The target is an SRPBCC family protein from Flavobacteriales: MNMILPVSCSIDLDFDNKQVWQIISEPGNLNKTHPFCKSNTVVEWDKDNHEDILEYLSGLVLHRNFYKWDEGKGYELKIGRKNGRKSKVIWKITGDKKTKLNITVYPHVYSDRNKISYFIIHTFFINPGLKKYLNSVLRGYKWYLENKQSVPRNHFGKHKWFS

The starting design is a 90-residue minibinder: NEFFSSLSPEEQAEVLAVAQMKRELDGEGNDEESQRAIRQLFELLLSMFDEDSEFYQELKDAYNDSSGSASEKRSAMEDIINRYIAEEYL

Computed backbone of the complex, before any changes:
């Protein structure tokens, strides 16, 4: 079995865990918080099922299927093109009155290639690209919580894959 | 880690060489070491693509561009590969 190298990023938020949970669990929240979001369309959002669609500024459309929902603490999802390979993503809130929000991605990109080619692509391109992406996404939540206004598109800079 | 331990000894040596090349490119190497690392990275990337592919030719052209600094060549290479990733793999 081929191992997938994860990419992880965290941000410290001067907000309590209930405030952070409220925004990351709100249906359609990426429309307000995600700097590369063109549109975030809810497919299903109830206590038993969560699914949405994220269209990026680049025109890329990814589907998010949430398979684990840990109320107040985080969730796990698969993201990818509708009929394509999926990447696992884990969102986790830690802390109480001040929180840390972590997003960890297990990217499918190039993971089906030989291990050395995978390591080269991951080390030089996937990991840095996803770290830059995740940092911008997390800063979007911080911006929204601090300003109570939608994050402007590309507010923290463009991204080569998503803008 | 589990990825590294899953590799043959020969593959482990290759991974360690790649990791060292990354450190040199990220500022741990002097100018000569950085230029060598960029050449090595180009050669590795070229070996990963079919010689008939558009991406192979683009990488080869960037590699052979005599007018670019090491930094400019790295940037051109990164732009090509990032476009490949965005078009083919996301």
């Amino acid at each position: 079995m081929n191992m997938i190298l994860p990419v992880s990023c965290s941000i410290d938020l001067d907000f309590d865990n209930k405030q952070v949970w409220q925004i990351i669990s709100e249906p359609g929240n990426l429309n307000k918080t995600h700097p590369f979001c063109k549109s975030n369309t809810v497919v299903e959002w109830d206590k038993d099922n969560h699914e949405d669609i994220l269209e990026y500024l680049s025109g890329l459309v990814l589907h998010r299927n949430f398979y684990k929902w840990d109320e107040g603490k985080g969730y796990e999802l698969k993201i990818g093109r509708k009929n394509g390979r999926k990447s696992k993503v884990i969102w986790k809130i830690t802390g109480d009155k001040k929180t840390k929000l972590n997003i960890t991605v297990y990217p499918h990109v190039y993971s089906d290639r030989n291990k050395i080619s995978y390591f080269i692509i991951h080390t030089f391109f996937i990991n840095p690209g996803l770290k830059k992406y995740l940092n911008s996404v997390l800063r979007g939540y911080k911006w929204y919580l601090e300003n109570k206004q939608s994050v402007p598109r590309n507010h923290f800079g463009k991204h080569k894959w998503f803008s | 880690n589990e990825f590294f331990s899953s590799l043959s000894p020969e593959e482990q040596a290759e991974v360690l060489a790649v990791a060292q090349m990354k450190r040199e490119l990220d500022g741990e190497g002097n100018d000569e070491e950085s230029q060598r690392a960029i050449r090595q990275l180009f050669e590795l990337l070229l070996s990963m693509f079919d010689e008939d592919s558009e991406f192979y030719q683009e990488l080869k052209d960037a590699y052979n561009d005599s007018s670019g600094s090491a930094s400019e060549k790295r940037s051109a290479m990164e732009d090509i590969i990032n476009r490949y990733i965005a078009e083919e793999y996301l």

The site centers on a largely hydrophobic helical stretch of the target, from K115 to I126, flanked by residues such as L60, Y110 and W161. The binder meets it with helices 1, 2, 3 and 5. Every structure and outcome here is a prediction, with no affinity measurement behind it. Each mutant is made from and compared with the template, the best design so far.

## Mutant 1

Problem: Binder L41, in helix 3, rests against target F124. What does L41→R do?

Solution: The mutant ranks far worse. Arginine finds no stable partner, and binder M21 also loses target F124. A charged side chain probably suits this aromatic patch poorly.

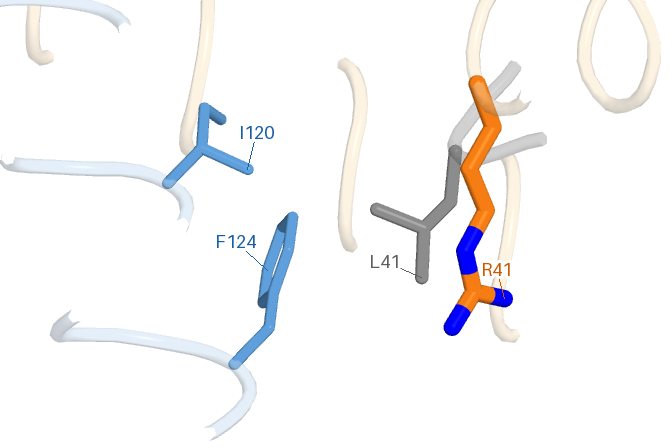
L41→R with target I120 and F124, the old side chain in gray, the new in orange and the target's residues in blue. The close-ups each come from a single predicted structure, whose polar contacts are dashed; the text counts only contacts that most of the models share.

## Mutant 2

Problem: How does I85→V, which removes one carbon in helix 5, fare?

Solution: It ranks level with the template, which stays. Valine gives up target F125 but retains I126 and W161, apparently enough hydrophobic contact for this position.

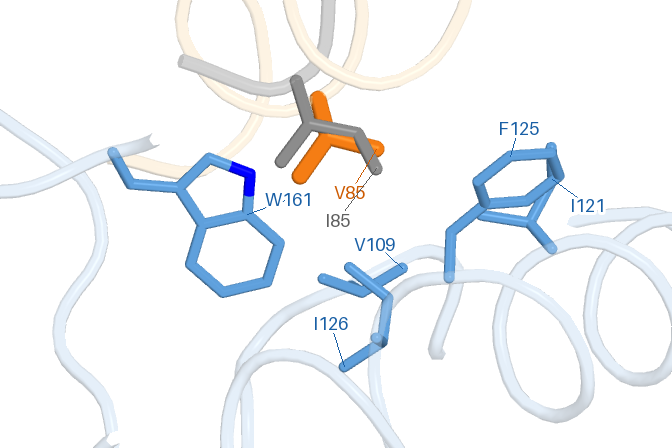
I85→V with target F125, I126 and W161.

## Mutant 3

Problem: What follows from pairing S6→T in helix 1 with L41→K?

Solution: The pair underperforms heavily in silico. Position 6 loses a backbone hydrogen bond with target K115, and position 41 loses F124. Neither swap is isolated, though lysine's charge may act as arginine's seems to.

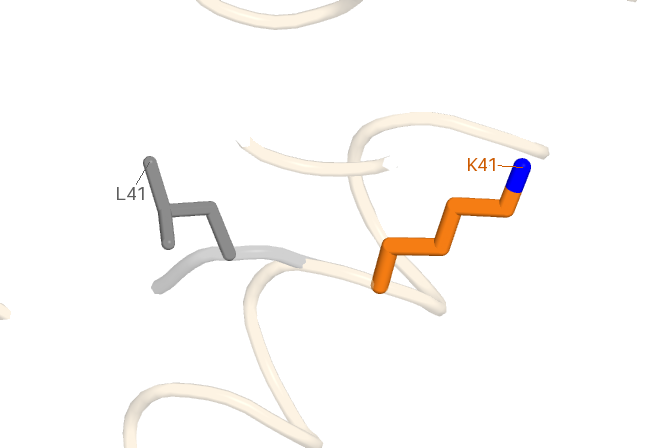
L41→K, with the old binder overlaid on the new pose and no target residue near enough to draw.

## Mutant 4

Problem: Serine is small and polar. Where does I85→S rank?

Solution: Far below the template. Isoleucine's contacts with target F125, I126 and W161 give way to a glancing touch on Y110. Since valine is tolerated, the likely requirement is some nonpolar bulk.

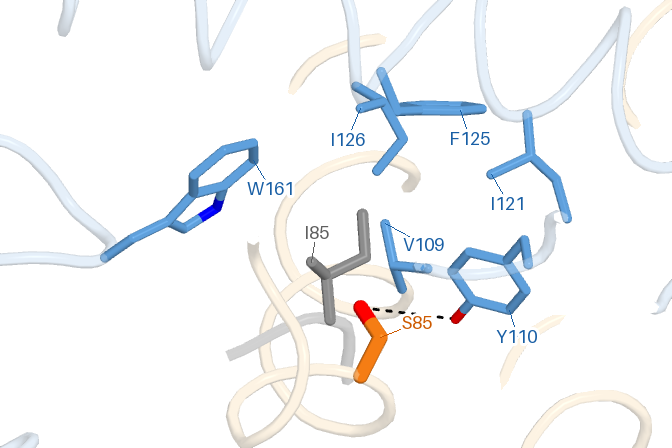
I85→S with target Y110, F125, I126 and W161.

## Mutant 5

Problem: Binder E11, in helix 2, lies against target I116. Does E11→L change the ranking?

Solution: Hardly, and the template is kept. Leucine touches target I116 as glutamate does, suggesting that the negative charge is dispensable and that extra hydrophobicity adds little.

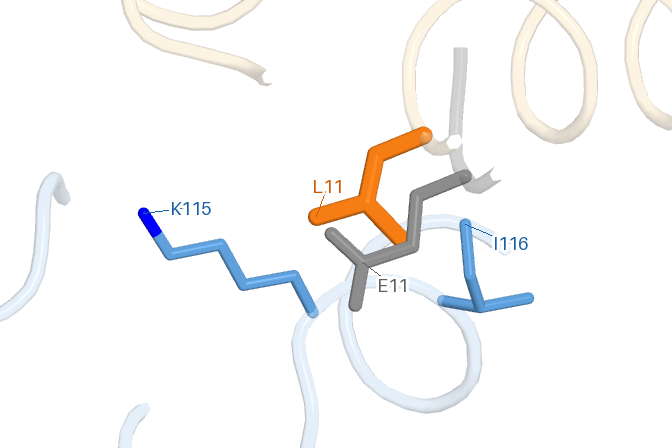
E11→L with target K115 and I116.

## Mutant 6

Problem: What happens when L90→V shortens the binder's C-terminal side chain?

Solution: The mutant is predicted to bind worse. The backbone hydrogen bond with target R81 survives, but contact with target L60 goes, probably because valine lacks leucine's reach.

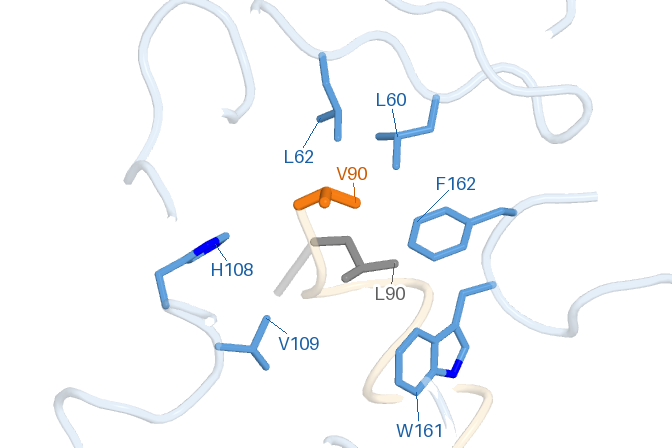
L90→V with target L60, L62, W161 and F162.

## Mutant 7

Problem: L44→Y and A86→W add aromatic rings to helices 3 and 5. What is the result?

Solution: An approximate tie, so neither is adopted. Tyrosine keeps leucine's contact with target I120. Tryptophan keeps alanine's with target W161, reaches target L60, and adds hydrogen bonds involving S58, R81 and W161. These added contacts do not explain the unchanged rank.

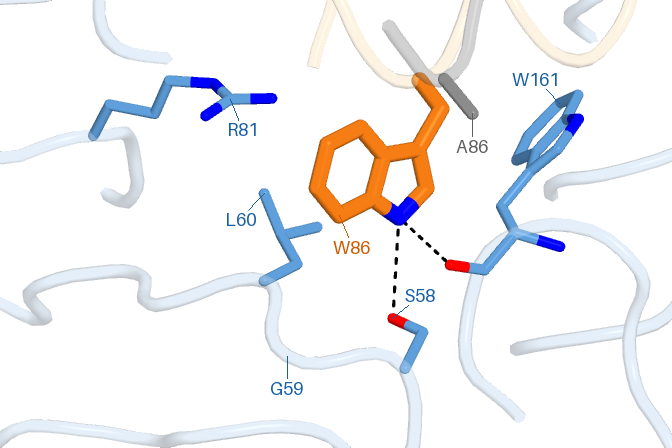
A86→W with target S58, L60, R81 and W161.

## Mutant 8

Problem: How do V18→M in helix 2 and Y89→T in helix 5 perform together?

Solution: They rank much worse. Methionine holds target I120 but loses F119, while position 89 moves from target V109 to L130. Helix 1 also sheds contacts. Either change of shape could disturb the fit.

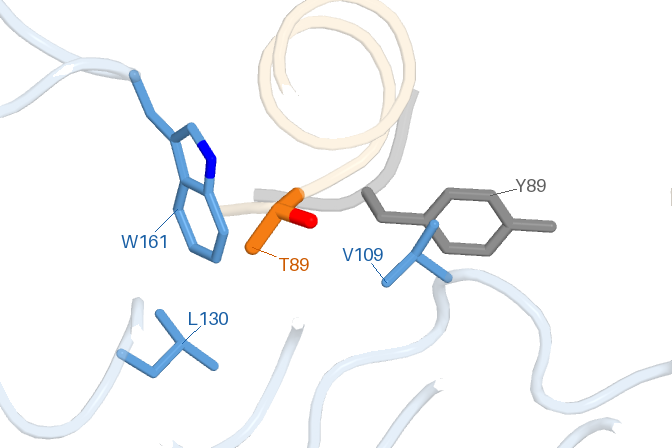
Y89→T with target V109, L130 and W161, the old binder overlaid on the new pose.

## Mutant 9

Problem: K22→L removes a charge from helix 2, and L90→K adds one at the C-terminus. What is the net effect?

Solution: This mutant underperforms in silico. Position 22 keeps target F124 but loses T123, and the new lysine only grazes target L60 and R81. That echoes L90→V, although either swap may contribute.

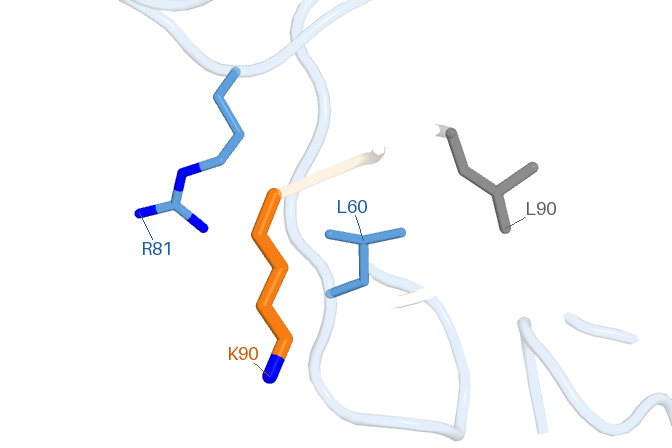
L90→K with target L60 and R81, the old binder overlaid on the new pose.

## Mutant 10

Problem: What comes of the neighboring swaps Y84→W and I85→E?

Solution: Predicted binding is far worse. The original residues cover target Y110, F125, I126 and W161, but the mutant cannot be placed reliably, so its contacts are unknown. A charge at the hydrophobic position 85 is a plausible cause, though not an isolated one.

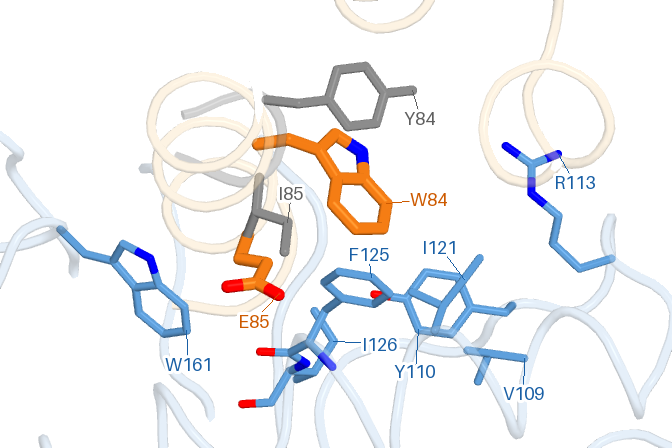
Y84→W and I85→E with target Y110, F125, I126 and W161.

## Mutant 11

Problem: Binder D31 sits in a loop with no persistent target contact. Does D31→T matter?

Solution: Yes, it outperforms the template in silico and replaces it. Threonine has no steady partner either. Elsewhere, binder Y89 gains a backbone hydrogen bond with target H108, and binder E78 leaves target F125. The contacts offer no clear explanation.

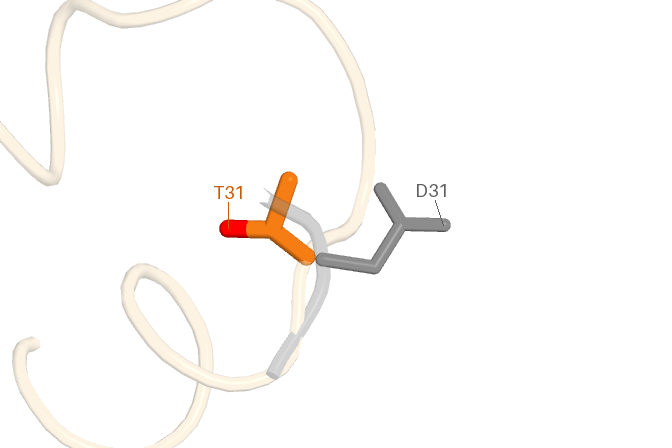
D31→T, with no target residue near enough to draw.

## Mutant 12

Problem: With T31 carried forward, how do V18→T and M21→L in helix 2 compare?

Solution: They rank far worse. In this template, binder V18 touches target F119, I120 and F124; threonine loses F124, while leucine at 21 preserves methionine's contact with it. A hydroxyl among nonpolar groups may be costly, but the two effects cannot be separated.

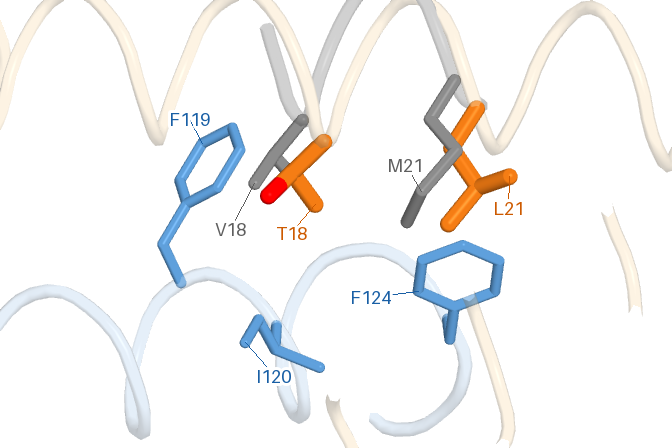
V18→T and M21→L with target F119, I120 and F124.

## Mutant 13

Problem: What does reversing a charge with E11→R do?

Solution: The mutant is predicted to bind much worse. The binder shifts, position 11 trades target I116 for M3, and binder F3 loses target K115 and Y118. Because leucine is tolerated here, the cause may be arginine's length or its repulsion by K115.

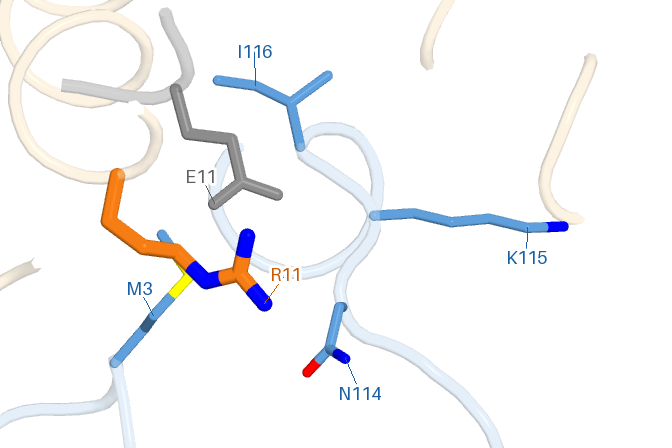
E11→R with target M3, K115 and I116.

## Mutant 14

Problem: V15→A trims helix 2, while I81→M puts a more flexible side chain in helix 5. Where does the pair land?

Solution: About even with the template, which remains. Position 15 still meets target F119, and position 81 still meets F125. Both seem to allow some variation among nonpolar side chains.

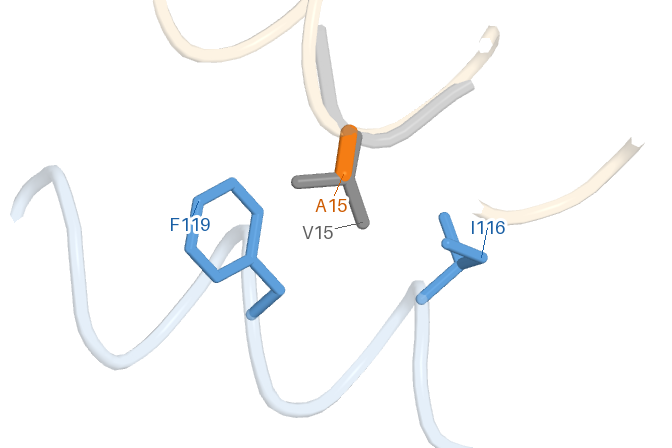
V15→A with target I116 and F119.

## Mutant 15

Problem: And what of V15→R, combined with E87→N in helix 5?

Solution: It underperforms by a wide margin in silico. Arginine still touches target F119, and position 87 turns a faint contact with target R81 into a backbone hydrogen bond. However, helix 1 loses contacts with target M3, K115 and Y118. The bulky, charged arginine may displace it, though neither swap is tested alone.

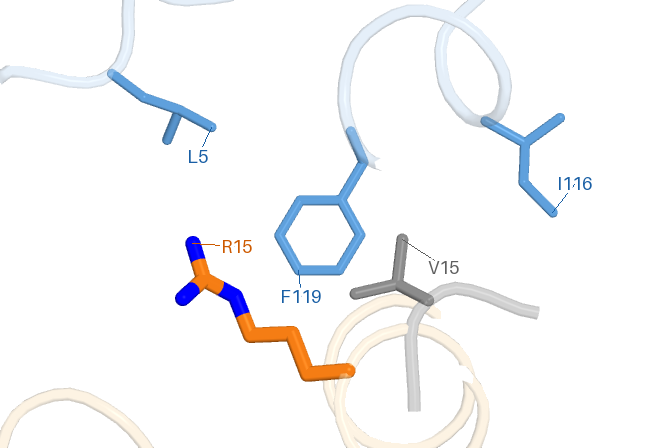
V15→R with target L5, I116 and F119.

## Mutant 16

Problem: How does helix 1 respond to F3→E?

Solution: The mutant ranks worse. Phenylalanine nestles among target L5, K115, Y118 and F119, whereas glutamate merely brushes M1 and L5. Binder E2, S6 and L7 lose contacts too, suggesting that the ring anchors this end.

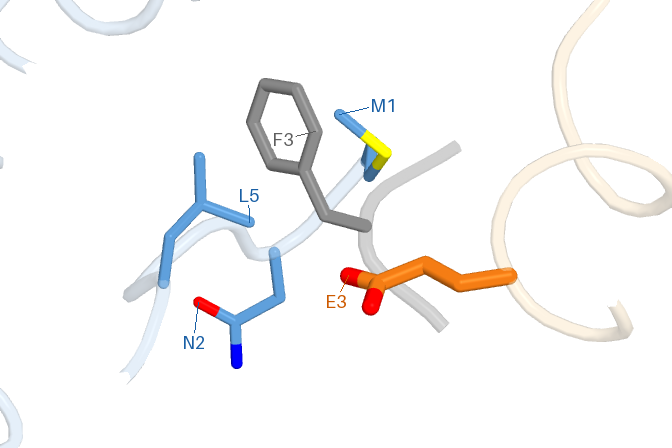
F3→E with target M1, N2 and L5, the old binder overlaid on the new pose.

## Mutant 17

Problem: What happens with K60→L in binder helix 4 plus Y89→E?

Solution: The pair is predicted to bind better and becomes the template. Binder position 60 has no lasting target contact before or after. Glutamate at 89 keeps target V109 and Y110, loses the backbone hydrogen bond with H108, and replaces tyrosine's hydrogen bond to R113 with a salt bridge. That charge pairing may help, but neither swap can be credited alone.

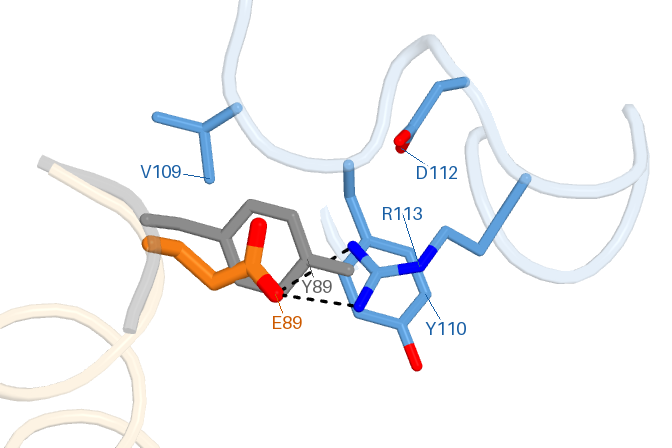
Y89→E with target V109, Y110 and R113.

## What the target wants

The best design carries D31→T, K60→L and Y89→E, and ranks far better than the start: NEFFSSLSPEEQAEVLAVAQMKRELDGEGNTEESQRAIRQLFELLLSMFDEDSEFYQELLDAYNDSSGSASEKRSAMEDIINRYIAEEEL

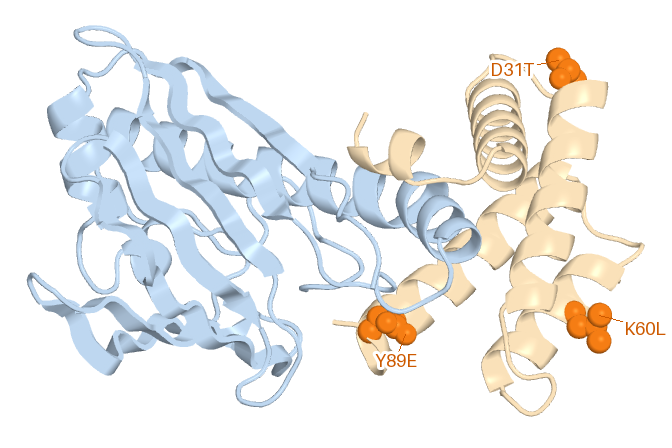
The final complex, with the target pale blue, the binder pale orange and the side chains from D31→T, K60→L and Y89→E as orange spheres.

The predictions favor a hydrophobic binder face along the target's helical stretch. That means an aromatic F3 against target Y118 and F119, a compact nonpolar V18 against F119 and I120, and L41 against F124. Isoleucine or valine at 85 suits target I126 and W161, and leucine at 90 has the length to reach target L60. Binder positions 15, 44, 81 and 86 tolerate the nonpolar or aromatic alternatives tried, without gain.

Beyond this core, the predictions favor threonine at binder position 31 and, as a pair, leucine at 60 with glutamate at 89 opposite target R113. They disfavor the charged residues tried at binder positions 3 and 41, serine at 85, valine at 90 and arginine at 11. Paired swaps also caution, less directly, against charge at 15, 85 or 90, and against a longer or more polar side chain at 18.